# A nanobody at the surface of a galectin

The target is a galectin from Mormyridae, possibly a single domain of the protein.

Target sequence: MNLTMTGMPLKATKQLKITAIPNLDARRFMISVGHQENATALIFDVRFNHQGDLRVIILNSLRNGSYSTEKREKHFLFQEAKEFEITITFNREEFHVKIPDDYPVSFPNCFGDDQYSFIQVFGDINIKSFNIE

Starting nanobody, numbered sequentially: QVQLQESGGGLVQPGGSLRLSCAASGSDVSSFDVGWYRQPPGKQREWVATIRVRDNLKYADSVKGRFAISRDNAKNTVYLQMNDLKPEDTAVYYCNAERFFKESWGQGTQVTVSS

Predicted complex (target, then binder):
């Protein structure tokens, strides 16, 4: 699955809600929020089994083509073939991501912006809904 | 966009060594996470090793201590040095480059470890 949204900004006053189902053989999926492909404020990289990473979430940012320092979150309640919902909100200081089962994960908003218009979803999932509300 | 071409495969006896090369064109290889994967006969492709843009080297448990991944930026090439080869290392080896969550693959090179 590869979904890219441009032209509809995610503002700090809104929520991004994604519901999806991981493939039965899912290895990895990613959600990113930023300005463009090489300027991403939030990378939310969910790894079931990818490049030696097993059932871990990796958070990062990408500025001018350079990755920052990873934050690794081991609280992992995603299941292959089981529908999930993720909610992403943010302010100028932090992103807040609710993962199954409403477990909160935070990551610094190092760009410090209050809106982002480049959103990607990539990987081994089938998207059921994608809403900015 | 990056194009990848593997080379260096062949037939080798158990305990032998080979060095695989992944030559990149179209972009600098240093801007990618570059990995080696292999597909043994009748099995699914499996991860072997990765050299990341910012992080250290990573290896699958089955090859740690025997294989070494490296990068030569001047030649725009990533290498996989394979030592102490075993029959279970027999596979088609593929180079993979990942940047911005997009992957490029080479066409593969055959490695056969046999008496």
């Amino acid at each position: 699955m590869n979904l890219t949204m441009t032209g509809m900004p995610l503002k700090a006053t809104k929520q991004l809600k994604i519901t999806a189902i991981p493939n039965l053989d899912a290895r990895r999926f990613m959600i990113s929020v930023g300005h463009q492909e090489n300027a991403t404020a939030l990378i939310f990289d969910v790894r079931f089994n990818h490049q030696g990473d097993l059932r871990v979430i990796i958070l990062n940012s990408l500025r001018n083509g350079s990755y920052s320092t990873e934050k690794r979150e081991k609280h992992f309640l995603f299941q292959e073939a089981k529908e999930f919902e993720i909610t992403i909100t943010f302010n100028r200081e932090e992103f807040h991501v609710k993962i199954p089962d409403d477990y909160p994960v935070s990551f610094p908003n190092c760009f410090g912006d209050d809106q982002y218009s480049f959103i990607q979803v990539f990987g081994d999932i089938n998207i059921k809904s994608f809403n900015i509300e | 966009q990056v194009q990848l071409q593997e080379s260096g495969g062949g037939l080798v006896q158990p305990g032998g060594s080979l060095r695989l090369s992944c030559a990149a064109s179209g972009s600098d290889v240093s801007s990618f996470d570059v990995g080696w994967y292999r597909q043994p006969p009748g099995k699914q492709r499996e991860w072997v090793a990765t050299i990341r843009v910012r992080d250290n080297l990573k290896y699958a448990d089955s090859v740690k201590g025997r294989f070494a991944i490296s990068r030569d930026n001047a030649k725009n090439t990533v290498y996989l040095q394979m030592n102490d080869l075993k029959p279970e290392d027999t596979a088609v080896y593929y180079c993979n480059a990942e940047r911005f969550f997009k992957e490029s693959w080479g066409q593969g090179t055959q490695v056969t470890v046999s008496s």

All structures and effects described here come from comparing computed models, and none has been measured.

## CDR3 and the neighbouring loops

The first variant puts valine in place of the binder's Phe101, which rests against the target's Arg28, Met30 and Ile43. The mutation is predicted to be neutral. Valine meets target Gln120 and Phe122 instead, while the neighbouring binder residues rearrange their contacts, perhaps making up for the missing ring. The parent sequence stays unchanged.

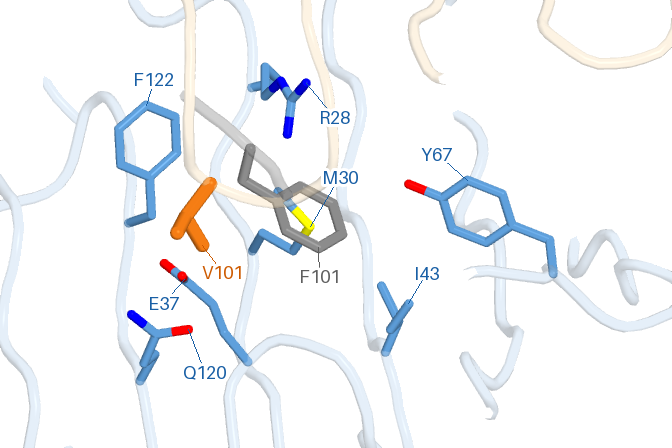
Valine in place of Phe101 near target Arg28, Met30 and Phe122, with the old side chain gray, the new one orange and target residues blue. These views use one predicted model apiece and draw its polar contacts as dashes; the text follows the consensus of the predictions, so the two can differ.

Next come histidine in place of that same Phe101 and asparagine in place of the binder's Arg52, which forms a salt bridge with target Glu70. Together they are predicted to be deleterious, and neither is kept. His101 lies against target Met30 and Phe122, but Asn52 finds no lasting partner. The lost salt bridge is a plausible cause, though histidine may contribute.

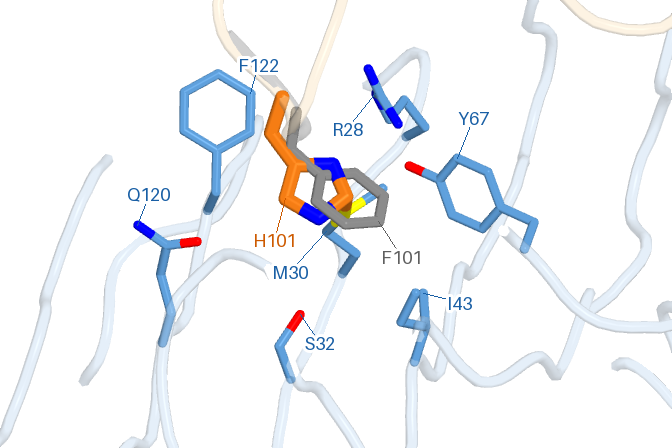
Histidine in place of Phe101, with target Arg28, Met30, Ile43 and Phe122.

Arginine in place of Ser31 alters a CDR1 residue that has no stable contact with the target. The predicted effect is neutral, and the parent sequence stands. Arginine makes no stable contact either, which probably explains the indifference.

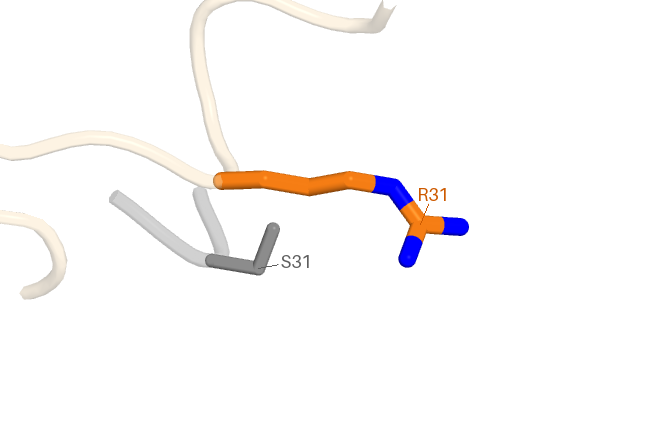
Arginine in place of Ser31, with no target residue near enough to be drawn.

Valine in place of Phe101 now returns alongside arginine in place of Lys102, whose charge pairs with target Glu37. This variant is predicted to be beneficial and becomes the parent sequence. Arg102 keeps the salt bridge and also lies against Glu37, Val101 touches target Glu37 and Phe122, and binder Phe100 gains contacts with target Ser32, Thr40 and Ile43. Since valine alone was neutral, the gain probably comes from arginine's broader charged group, or from the two mutations together.

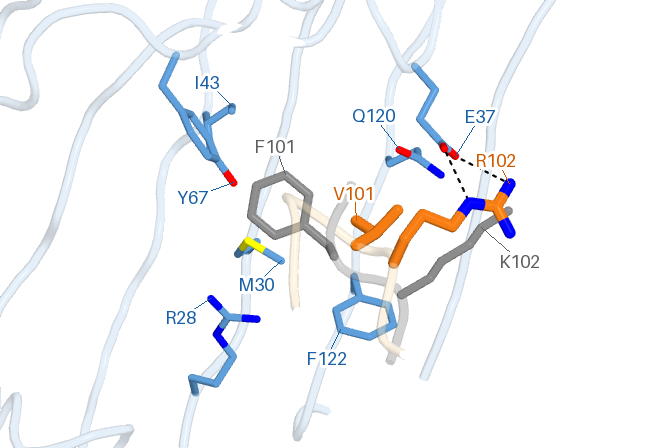
Valine in place of Phe101 and arginine in place of Lys102, with target Glu37, Gln120 and Phe122.

Leucine in place of Arg102 changes the side chain that both leans on target Glu37 and pairs with its charge. The prediction is deleterious, so arginine stays. Leucine only grazes Glu37, suggesting that a hydrophobic group cannot substitute for the positive charge here.

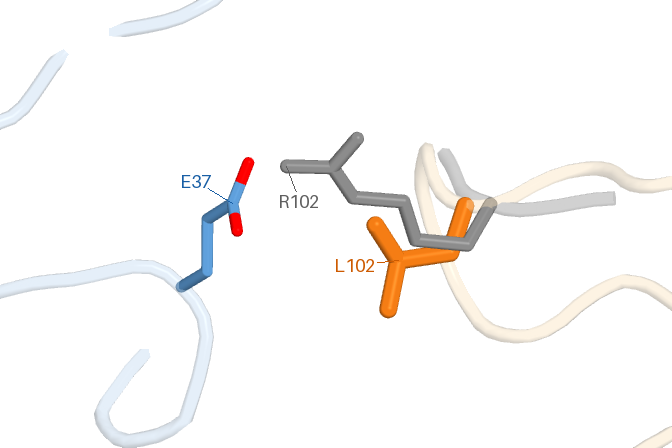
Leucine in place of Arg102, beside target Glu37.

## The target's charged patch and Tyr67

The next variant has tyrosine in place of Arg52, the partner of target Glu70, and glutamine in place of Glu98, which forms a salt bridge with target Arg28 and a hydrogen bond with target His50. It is predicted to be strongly deleterious and is dropped. The nanobody can no longer be placed reliably on the target. Losing both charge pairs may be responsible, but their shares cannot be separated.

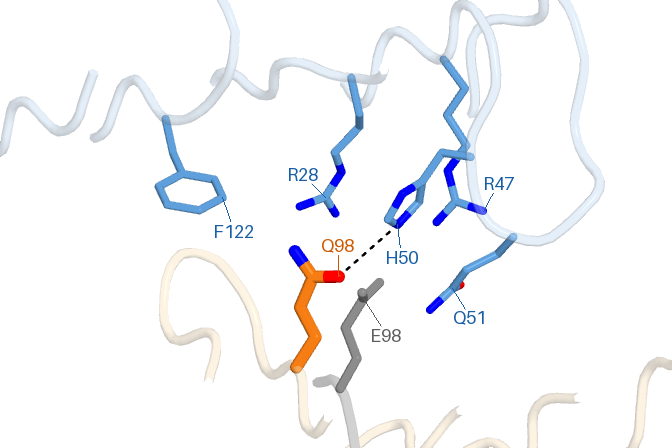
Glutamine in place of Glu98, with target Arg28, Arg47 and His50.

Alanine in place of Phe100 removes a ring that touches target Ser32, Glu37, Thr40, Ile43 and Leu62, from a residue whose backbone hydrogen-bonds to target Tyr67. The mutation is predicted to be beneficial and joins the parent sequence. The backbone bond survives, binder Val53 settles against Tyr67, and binder Glu98 gains a hydrogen bond to target Gln51. Despite its many contacts, the ring may have kept the rest of the interface from seating well.

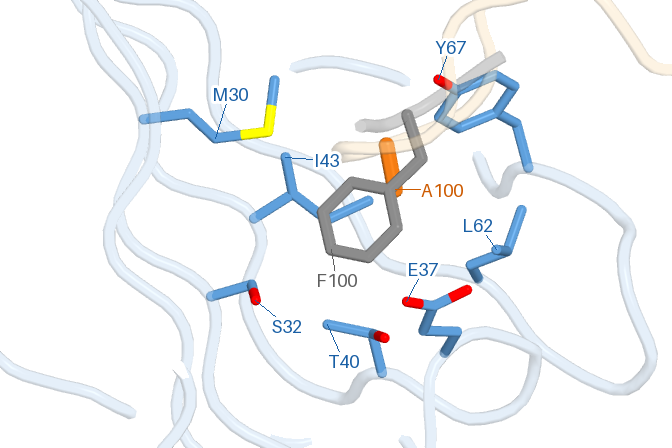
Alanine in place of Phe100, with target Ser32, Ile43, Leu62 and Tyr67.

Tyrosine in place of Glu98 changes the residue now engaging target Arg28, His50 and Gln51. Predicted to be strongly deleterious, it is discarded. The ring lies against His50 and Gln51, and other binder residues gain hydrogen bonds to Gln51, but the Arg28 salt bridge is gone. This basic patch appears to need a negative charge more than extra bulk.

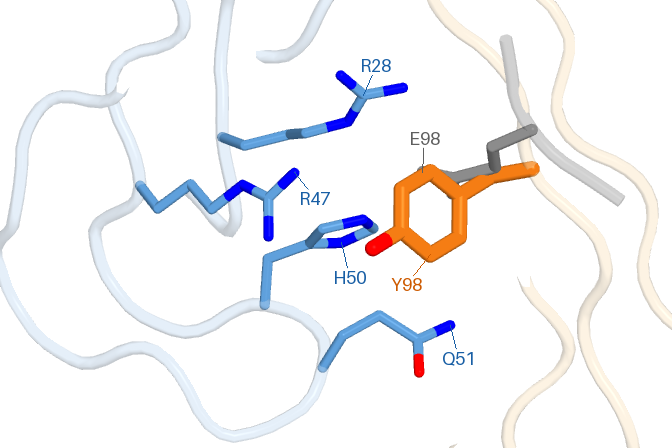
Tyrosine in place of Glu98, with target Arg28, Arg47, His50 and Gln51.

Another variant combines arginine in place of Ser31, which by now brushes target Gly65 and Tyr67, with isoleucine in place of Arg99, which touches target Leu62, Gly65 and Tyr67 and hydrogen-bonds to the Gly65 backbone. The pair is predicted to be beneficial, and both enter the parent sequence. Arg31 takes over the bond to Gly65, while Ile99 sits against Leu62 and Tyr67. Salt bridges also appear from binder Arg52 to target Asp53 and from binder Glu98 to target Arg47. Dividing the polar and hydrophobic jobs between two residues may help, but neither mutation is tested alone in this background.

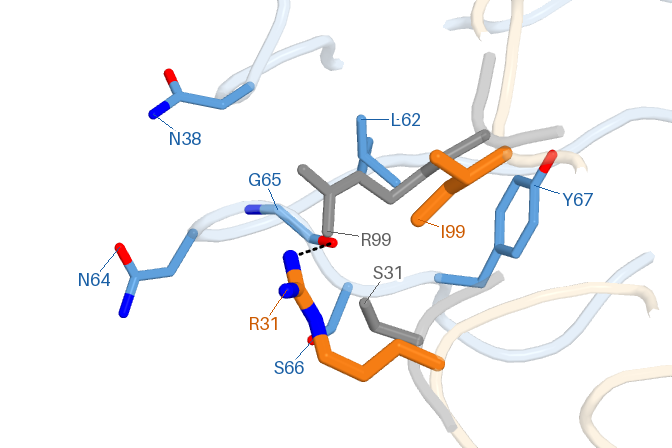
Isoleucine in place of Arg99 and arginine in place of Ser31, with target Leu62, Gly65 and Tyr67.

## CDR2 and its partners in CDR3

Leucine in place of Arg52, which bridges target Asp53 and Glu70, is paired with asparagine in place of Arg102, the partner of target Glu37. The predicted effect is deleterious, and both arginines remain. Leu52 has no lasting contact, and Asn102 scarcely reaches Glu37. Arg52 sits near the target's own Arg47 and Arg72, but any relief from repulsion seems too small to offset the salt bridges lost at the two sites.

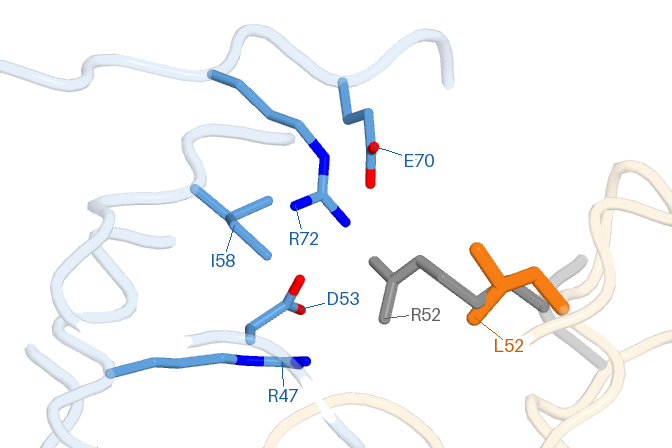
Leucine in place of Arg52, with target Arg47, Asp53, Glu70 and Arg72.

Next, glutamate goes in place of Lys58, which touches target Gly52 and pairs with target Asp53 near Arg72. Arginine also returns in place of Ile99, the contact for target Leu62 and Tyr67. This variant is predicted to be deleterious and is not kept. Glu58 only skims target Gln51, and binder Arg52 loses its bridge to Glu70, although Arg99 regains its bond to Gly65. An acid may be unwelcome near Asp53, but losing isoleucine could matter too.

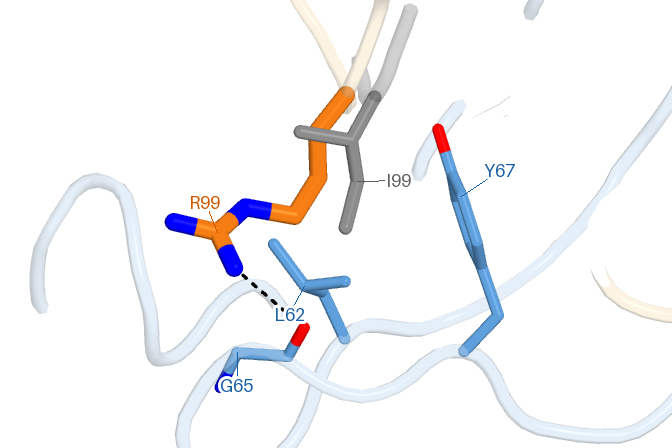
Arginine in place of Ile99, with target Leu62, Gly65 and Tyr67.

Glutamine in place of Arg54, which hydrogen-bonds to target Thr69 and the Ser68 backbone, comes with leucine in place of Ala100, whose backbone binds target Tyr67. The combination is predicted to be neutral, leaving the parent sequence as it is. Gln54 keeps the Ser68 bond and touches target Glu70. Leu100 keeps the Tyr67 bond and reaches target Met30, Glu37 and Ile43, while binder Arg52 loses its bridge to Asp53. Both positions may be tolerant, or gains and losses may cancel.

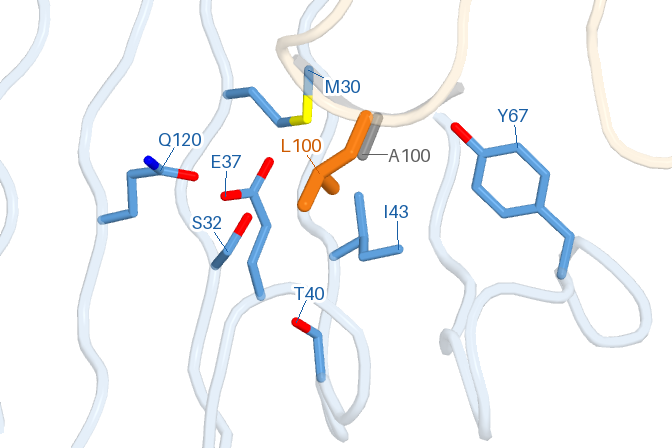
Leucine in place of Ala100, with target Met30, Glu37, Ile43 and Tyr67.

Alanine in place of the binder's Thr50, which rests on target Gln51, accompanies tyrosine in place of Glu98, the partner of target Arg28, Arg47 and His50. The prediction is strongly deleterious, and neither is retained. Ala50 hardly meets Gln51. Tyr98 contacts all four target residues and hydrogen-bonds to Arg47 and His50, yet cannot form salt bridges. Given the earlier result with tyrosine alone, the missing charge is the likely main cause.

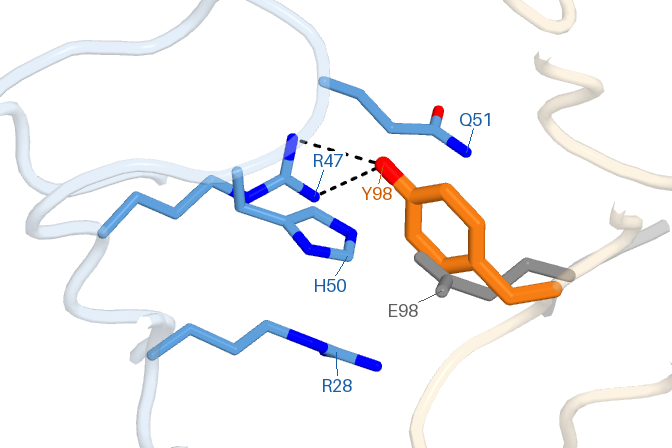
Tyrosine in place of Glu98, among target Arg28, Arg47, His50 and Gln51.

## The target surface around Leu62

Threonine goes in place of both Ile99, which lies on target Leu62 and Tyr67, and Ala100, with its backbone bond to Tyr67. The variant is predicted to be strongly deleterious and is set aside. The nanobody shifts, leaving Thr99 with only glancing contacts elsewhere and Thr100 against target Met30 and Ile43, without the Tyr67 bond. Threonine may be too short and polar to hold position 99, though either mutation could drive the shift.

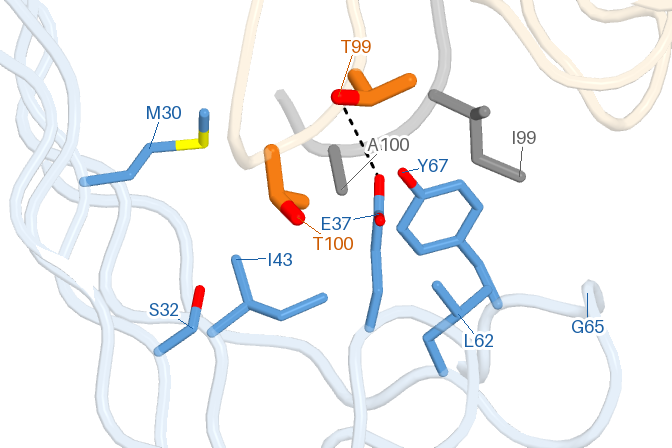
Threonine in place of Ile99 and Ala100, with target Met30, Ile43, Leu62 and Tyr67.

Proline in place of Ile99 alters the same hydrophobic contact, while asparagine in place of Asp33 changes a binder residue lightly touching target Arg47, Gln51 and Tyr67. Together they are predicted to be strongly deleterious, so neither is kept. No reliable arrangement of the complex emerges. Proline may distort CDR3, and losing a negative charge near Arg47 could also hurt.

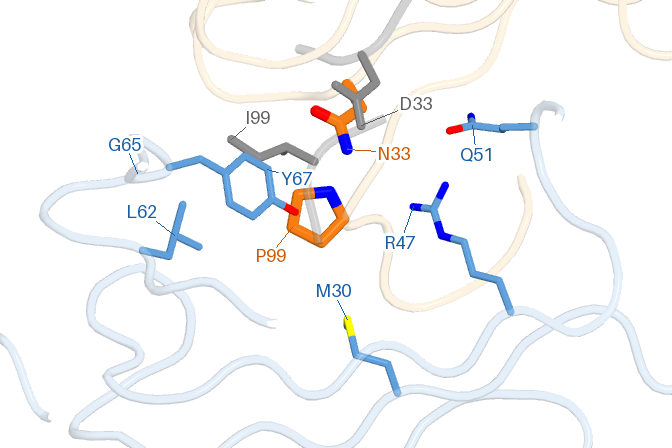
Proline in place of Ile99 and asparagine in place of Asp33, with target Arg47, Leu62 and Tyr67.

Asparagine in place of Arg31, which bonds to the target's Gly65 backbone, is combined with threonine in place of Ile99, the partner of Leu62 and Tyr67. The predicted effect is strongly deleterious, and the parent sequence holds. The nanobody moves, Asn31 has no stable partner, and Thr99 only brushes target Met30 and Tyr67. Both variants containing Thr99 shift, which points to that position without isolating it.

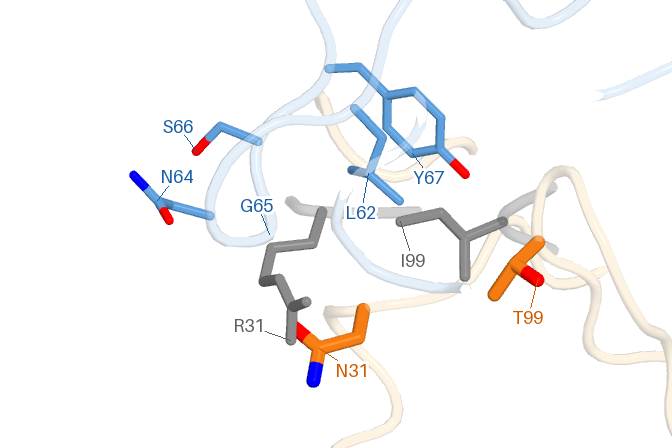
Threonine in place of Ile99 and asparagine in place of Arg31, with target Leu62, Gly65 and Tyr67.

## What this target wants from a binder

The best design carries Arg31, Ile99, Ala100, Val101 and Arg102. It is predicted to be a large improvement on the start, with a confidently modelled interface.

Final sequence: QVQLQESGGGLVQPGGSLRLSCAASGSDVSRFDVGWYRQPPGKQREWVATIRVRDNLKYADSVKGRFAISRDNAKNTVYLQMNDLKPEDTAVYYCNAEIAVRESWGQGTQVTVSS

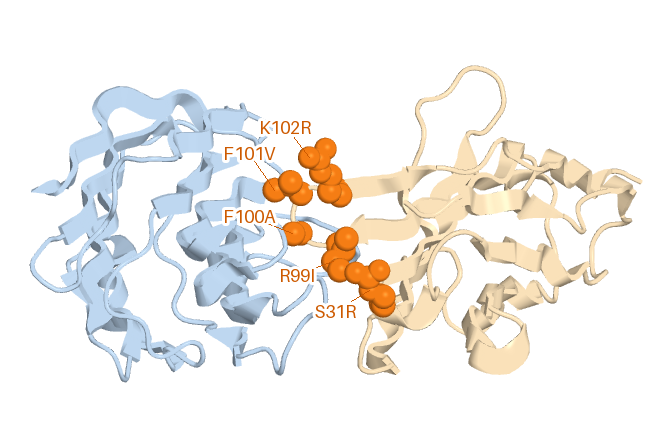
The final complex, with the target pale blue, the binder pale orange and side chains that differ from the start as orange spheres.

The predictions favor matched charges. The clearest cases are glutamate at binder position 98, facing target Arg28, Arg47 and His50, and arginine at 102, facing target Glu37. With evidence only from paired mutations, they also favor keeping binder Arg52 and Lys58 opposite the target's Asp53 and, for Arg52, Glu70.

Around target Leu62 and Tyr67, the predictions favor hydrophobic isoleucine at binder position 99, together with arginine at 31 to reach the target's Gly65 backbone. Position 100 needs no large side chain: alanine preserves the backbone bond to Tyr67 and outperforms phenylalanine, while leucine appears tolerable. Valine suffices at 101, beside target Gln120 and Phe122.

The predictions argue against trading the salt-bridging residues for uncharged ones, even when the replacement touches more of the target, and more tentatively against threonine or proline at binder position 99.